# Side chain by side chain: a minibinder for an RNA phosphodiesterase

The target is an RNA 2',3'-cyclic phosphodiesterase from Streptomyces.

Target sequence: MAEEQTITVFTSLEIPTQLVDSMITMQQGRDEMEPQHRDAIHLTLAFLGRLDAEKLADAAAFLSGKTWTAPLIRFTGQVRHGSWALKSDPDYHYDEATIQKGEQIRLGIEPVPELLGIYSDLTRNLGGAEDDYWPHVTLGVARRNVPAASMNTLDIPRQGGPARSLDLRQESEEAHHRVLVTRDFS

Starting binder sequence: MTREQRRRLDEIIETLITILQRLAGLYFDTVNAEGEESENAETIKAILVDLYAILYKLLILFDNN

Nothing here is measured at the bench: every structure and every effect on binding is a computed prediction.

## Trial 1: I13Y

Ile13, on the binder's first helix, rests against the target's Arg178, and I13Y puts a larger, aromatic side chain there. From the prediction, it would seem that this leaves affinity lower.

Tyr13 keeps the contact and adds a hydrogen bond to the backbone of target Val179. However, binder Asp10 and Glu14 lose their salt bridges to Arg178, which probably costs more than the new bond returns. The parent sequence, meaning the best design so far, changes only when a trial beats it, so this substitution is dropped.

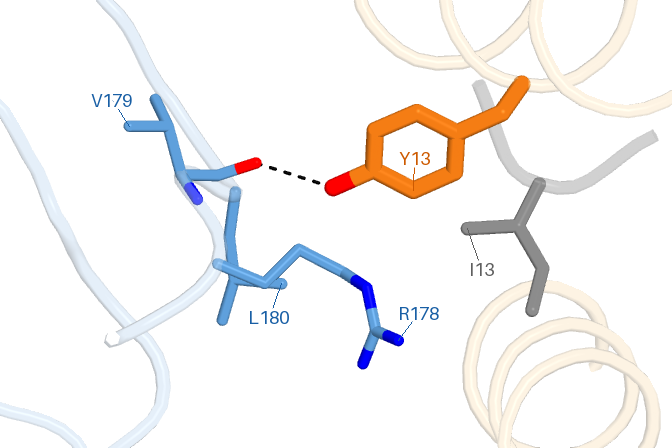
I13Y beside target Arg178, Val179 and Leu180, with the old side chain in gray, the new one in orange and target residues in blue. These views use one predicted model apiece and draw its polar contacts as dashes; the text follows the consensus of the predictions, so the two can differ.

## Trial 2: A24S

A24S adds a hydroxyl to Ala24, a first-helix residue that only grazes the target's Ser64. The variant's affinity is estimated to be close to that of the parent sequence. Ser24 is just as loosely engaged, and its hydroxyl finds no hydrogen bond partner on the target.

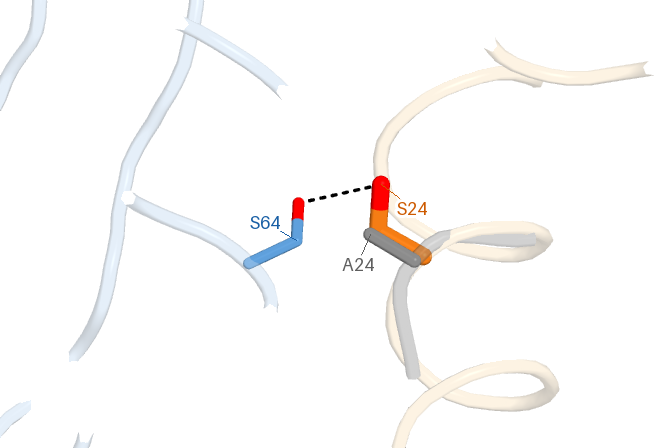
A24S and the target's Ser64.

## Trial 3: L59V

On the binder's second helix, Leu59 lies against target Ile7 and Leu180, and L59V shortens it. What this does to predicted binding is essentially nothing.

Val59 reaches Ile7 but not Leu180, while binder Gln21 and Ile60 pick up packing against target Thr182 and Thr6, respectively. These small changes may cancel out.

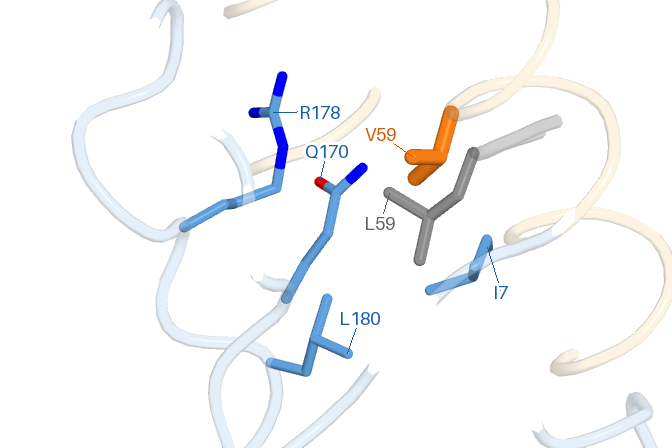
L59V among target Ile7, Gln170, Arg178 and Leu180.

## Trial 4: I17E

Ile17 of the first helix sits against the target's Arg178 and Leu180, and I17E makes it acidic. Should this substitution be made, recognition of the target is expected to deteriorate.

Glu17 touches the same residues but forms no salt bridge with Arg178, and binder Glu14 loses its own. A nearby arginine does not guarantee a home for an acid: this spot seems to call for nonpolar packing against the leucine and the arginine's carbon chain.

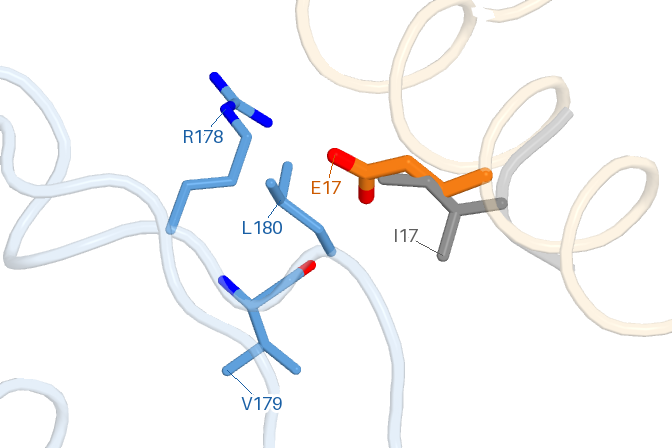
I17E next to target Arg178, Val179 and Leu180.

## Trial 5: K45F

Lys45, on the second helix, makes only glancing contact with target Ala61. K45F exchanges its flexible, charged chain for a nonpolar ring. What this produces in the model is far tighter binding.

Phe45 settles against Ala57 and Asp58 on a target helix. Alanine's small side chain leaves room for a partner to come close, so the likely gain is that a nearly idle position now covers this surface. K45F joins the parent sequence.

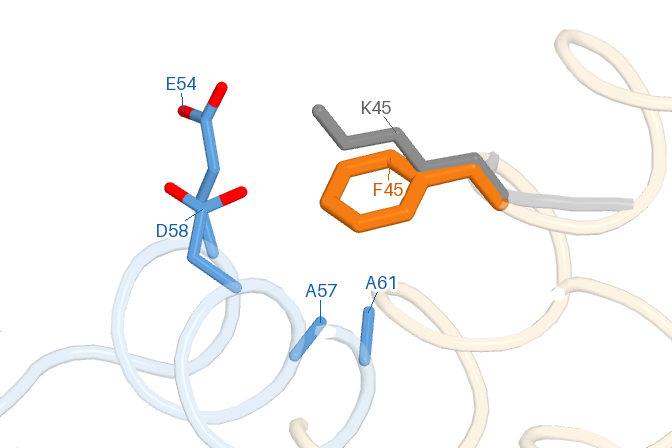
K45F with target Glu54, Ala57, Asp58 and Ala61, the old binder superimposed on the new pose.

## Trial 6: D10N

Asp10 in the first helix forms a salt bridge with target Arg178, and D10N removes its charge while keeping its shape. As I read the prediction, this is a non-event for binding. Asn10 hydrogen-bonds to the same arginine, so a neutral polar partner appears sufficient, at least with binder Glu14 still in place.

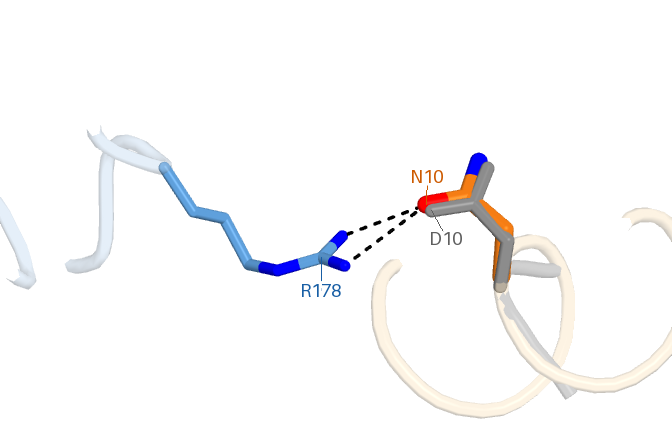
D10N and the target's Arg178.

## Trial 7: L59Y

In the current parent sequence, Leu59 touches target Ile7, Gln170 and Arg178. L59Y replaces it with a bulky ring carrying a hydroxyl. It would seem that this leaves predicted affinity lower.

Tyr59 keeps those neighbors and hydrogen-bonds to Gln170, but binder Asp63 loses its hydrogen bonds to target Gln170 and Ser172. As at position 13, the tyrosine appears to make its own bond at the expense of an existing polar network.

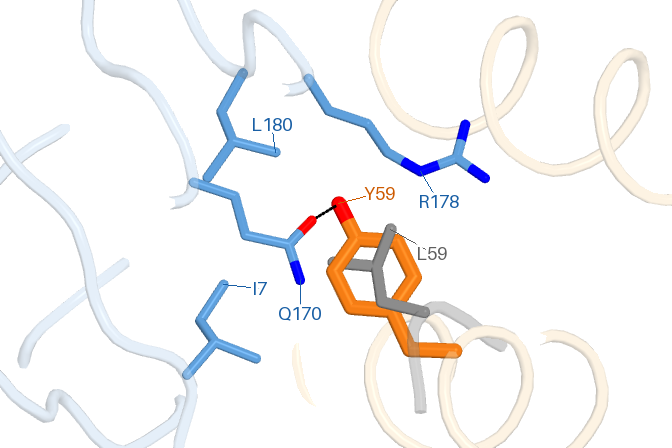
L59Y among target Ile7, Gln170, Arg178 and Leu180.

## Trial 8: A53T

The binder's Ala53, on the second helix, only brushes Gln5 and Ala53 of the target. A53T makes it larger and more polar. The variant's affinity is estimated to be about that of the parent sequence. Thr53 stays on the fringe of the same residues, apparently too far away to add anything useful.

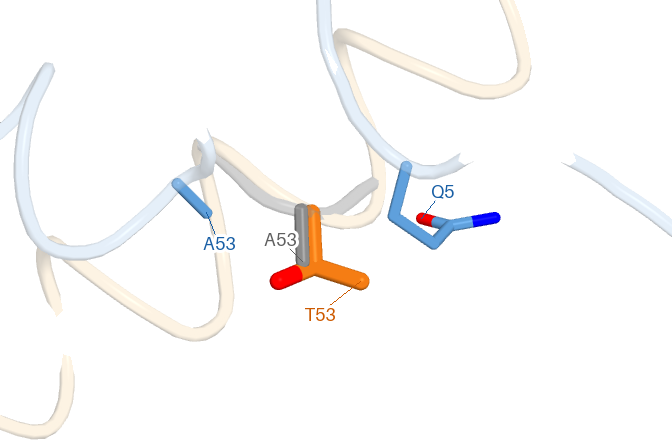
The binder's A53T near target Gln5 and Ala53.

## Trial 9: F62V

Phe62, near the end of the second helix, leans on Glu174 in a target loop. F62V cuts it down to a small branched side chain. What this does to computed binding is reduce it.

Val62 leaves Glu174 and scarcely reaches target Arg178. Binder Leu59 loses contact with target Gln170, and binder Asp63 gives up its hydrogen bonds to Gln170 and Ser172, ending up near the like charge of Glu174. The ring plausibly holds this end of the helix in a favorable position against the loop.

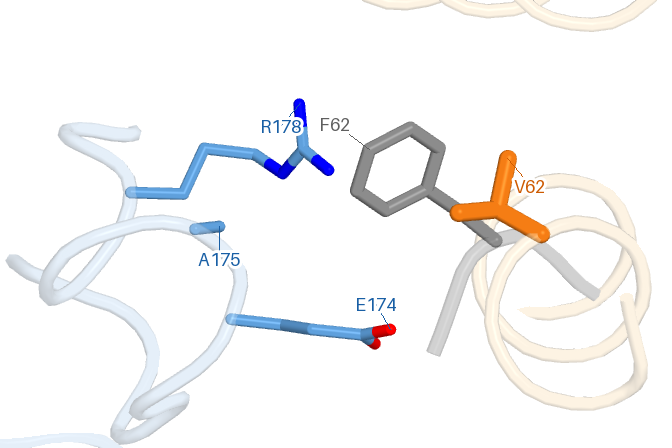
F62V with target Glu174, Ala175 and Arg178.

## Trial 10: F28V

Phe28 on the first helix lies over target Ser64 and Gly65, and F28V swaps its ring for a compact side chain. Should this substitution be made, recognition of the target is predicted to improve.

Val28 keeps those contacts and adds target Ala61, although binder Asp63 loses its hydrogen bond to target Ser172. This stretch of target helix presents very small residues, and valine may fit against it more snugly than a ring can. F28V is carried forward alongside K45F.

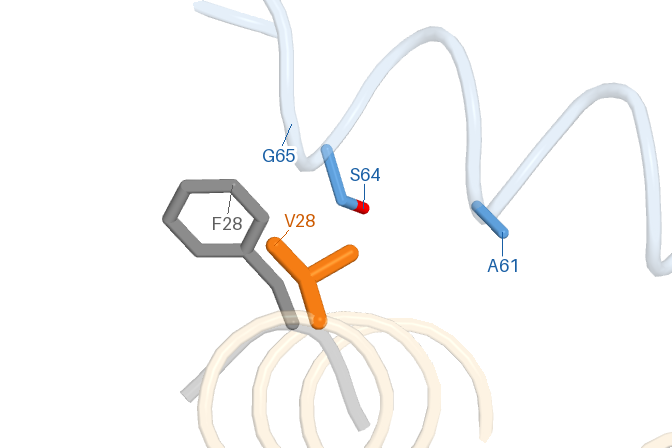
F28V facing target Ala61, Ser64 and Gly65.

## Trial 11: Q21D

Gln21 of the first helix touches Val181 on a target strand and hydrogen-bonds to the backbone of neighboring Thr182. Q21D makes it shorter and acidic. What this produces, by the model's estimate, is essentially unaltered binding.

Asp21 hardly reaches Thr182 and the backbone bond is gone, while binder Asp63 regains its bond to target Ser172. Either the glutamine's contacts are worth little or changes elsewhere make up for them.

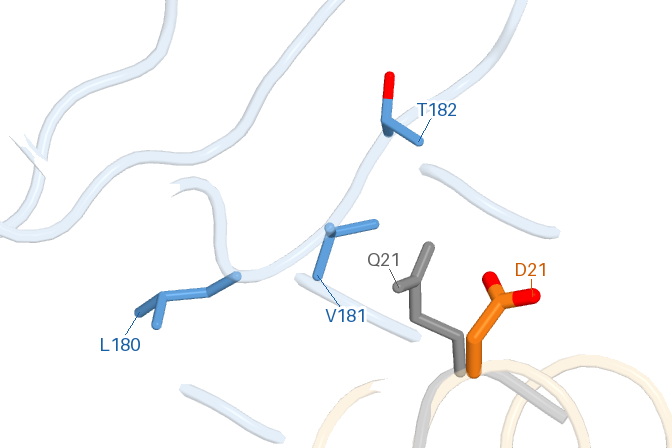
Q21D beside target Leu180, Val181 and Thr182.

## Trial 12: Y56I

Tyr56, on the second helix, is surrounded by target Gln5, Thr6, Ile7, Leu51, Asp52, Ala53 and Leu56, and it hydrogen-bonds to the backbone of Leu51 and Asp52. Y56I removes both ring and hydroxyl. The way I read the model, this is a gain for binding.

Ile56 loses the hydrogen bonds and the contact with Leu51 but keeps the rest. The contacts alone do not explain the gain; perhaps a compact aliphatic group fits more easily and avoids the cost of stripping water from a hydroxyl. Y56I enters the parent sequence.

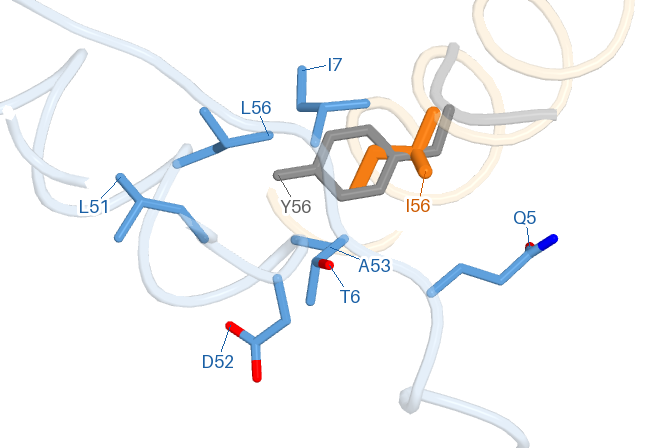
Y56I amid target Gln5, Thr6, Ile7, Leu51, Asp52, Ala53 and Leu56.

## Trial 13: K57Y

Lys57 on the second helix just skims the target's Gln5, and K57Y makes it aromatic. It would seem that modelled affinity stays where it was. Tyr57 does lie against Gln5, but covering a polar loop residue probably offers little reward, and the parent sequence keeps its lysine.

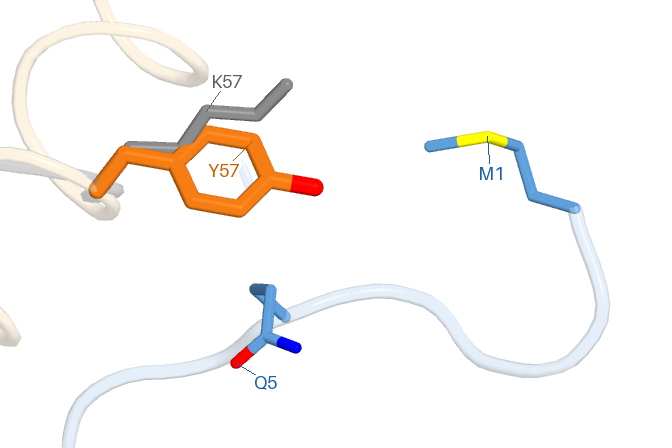
K57Y near target Met1 and Gln5.

## Trial 14: L59I

Binder Leu59 contacts target Ile7, Gln170 and Arg178, and L59I moves its branch point closer to the backbone. The variant's affinity is estimated to be near that of the parent sequence.

Ile59 retains only Ile7. Together with the valine and tyrosine trials, this suggests that an aliphatic side chain reaching Ile7 is enough, while a large ring disturbs its neighbors.

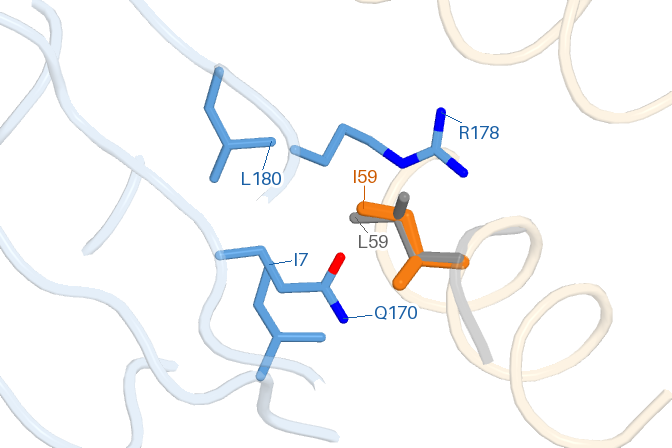
L59I among target Ile7, Gln170, Arg178 and Leu180.

## Trial 15: Y52W

Tyr52 of the second helix covers Ala53, Leu56, Ala57 and Ala60 on the target helix, and Y52W enlarges its ring system. What this does to predicted binding is next to nothing.

Trp52 keeps those contacts and extends to target Leu180 and Val181, while binder Ala24 loses touch with Ala60. There appears to be room for a larger aromatic, but the extra reach brings no clear benefit.

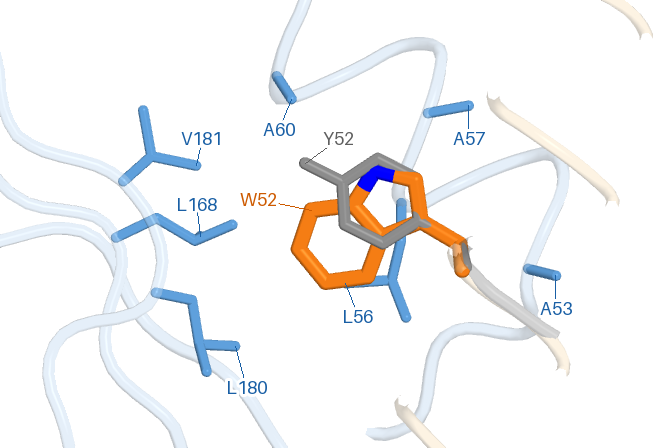
Y52W with target Ala53, Leu56, Ala57, Ala60, Leu180 and Val181.

## Trial 16: I60Y

Ile60 on the second helix rests on target Gln5, and I60Y introduces a ring with a polar tip. Should it be made, recognition of the target is expected to continue much as before.

Tyr60 trades that packing for a hydrogen bond to the backbone of target Thr6, and binder Ile56 loses its contact with Thr6. It looks like an even exchange.

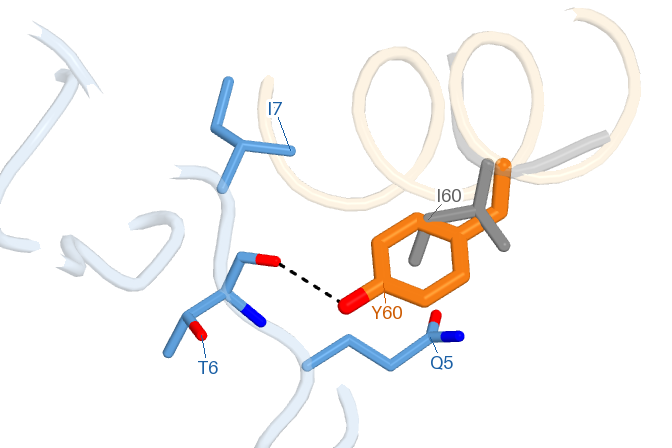
I60Y beside target Gln5, Thr6 and Ile7.

## Trial 17: F45M

Binder Phe45 sits against target Ala57 and Asp58, and F45M replaces its ring with a flexible nonpolar chain. What this produces in the prediction is practically unaltered binding.

Met45 holds on to Ala57 but not Asp58, and binder Val28 loses contact with target Ala61. The earlier gain over lysine therefore seems to come from nonpolar coverage of Ala57, with no special need for a ring. Phe45 stays.

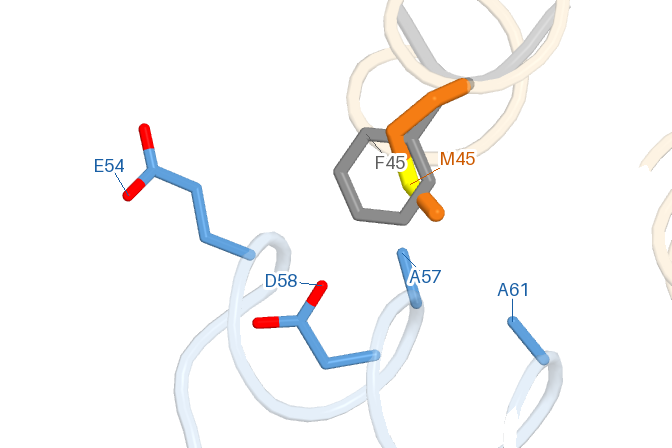
F45M with target Glu54, Ala57, Asp58 and Ala61.

## Trial 18: Q21M

Binder Gln21 lies against target Val181 and bonds to the backbone of Thr182. Q21M supplies a nonpolar chain of similar length. As I see the computed result, it is a non-event for binding.

Met21 touches Val181 and Thr182 without a hydrogen bond. Since aspartate is also tolerated, that bond appears dispensable.

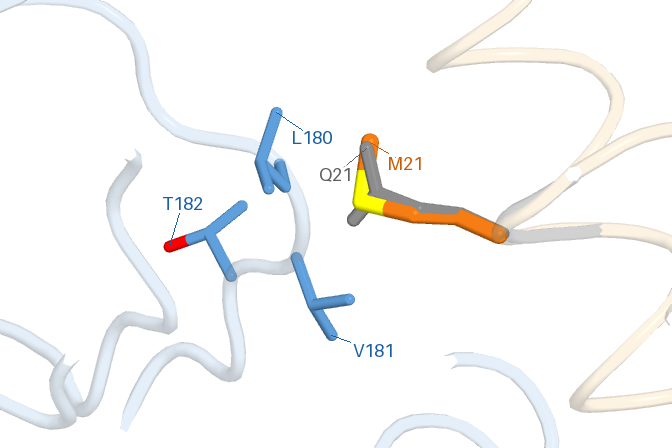
Q21M beside target Leu180, Val181 and Thr182.

## The best design

The top-ranked design is F28V/K45F/Y56I, which is predicted to bind far better than the starting sequence.

Final binder sequence: MTREQRRRLDEIIETLITILQRLAGLYVDTVNAEGEESENAETIFAILVDLYAILIKLLILFDNN

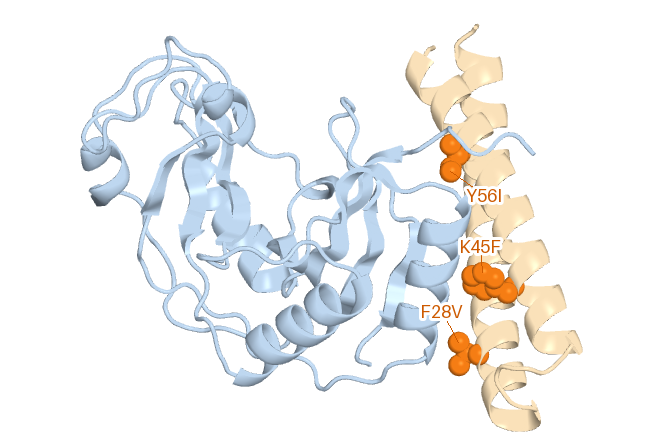
The final complex, with the target in pale blue, the binder in pale orange and the F28V/K45F/Y56I side chains as orange spheres.

## What this target wants from a binder

The predictions favor well-fitted nonpolar side chains along the target helix running from Ala53 to Gly65. On the binder, that means phenylalanine or methionine at position 45 to cover target Ala57, a compact valine at 28, and isoleucine at 56, where the helix meets target Ile7. Tyrosine and tryptophan serve about equally at 52.

Around the target's Arg178 and Leu180, they favor keeping binder Ile13 and Ile17 for packing, Glu14 for its salt bridge, and aspartate or asparagine at 10. Nearby, binder position 59 suits leucine, isoleucine or valine, and Phe62 appears to help Asp63 stay bonded to target Gln170. Binder positions 21, 24, 53, 57 and 60 are indifferent to the substitutions tried.

The changes to avoid, as modelled, are an acid at 17, shrinking Phe62 to valine, and tyrosine at 13 or 59. Each comes with the loss of a neighbor's salt bridge or hydrogen bond, so a new contact is best judged together with whatever it displaces.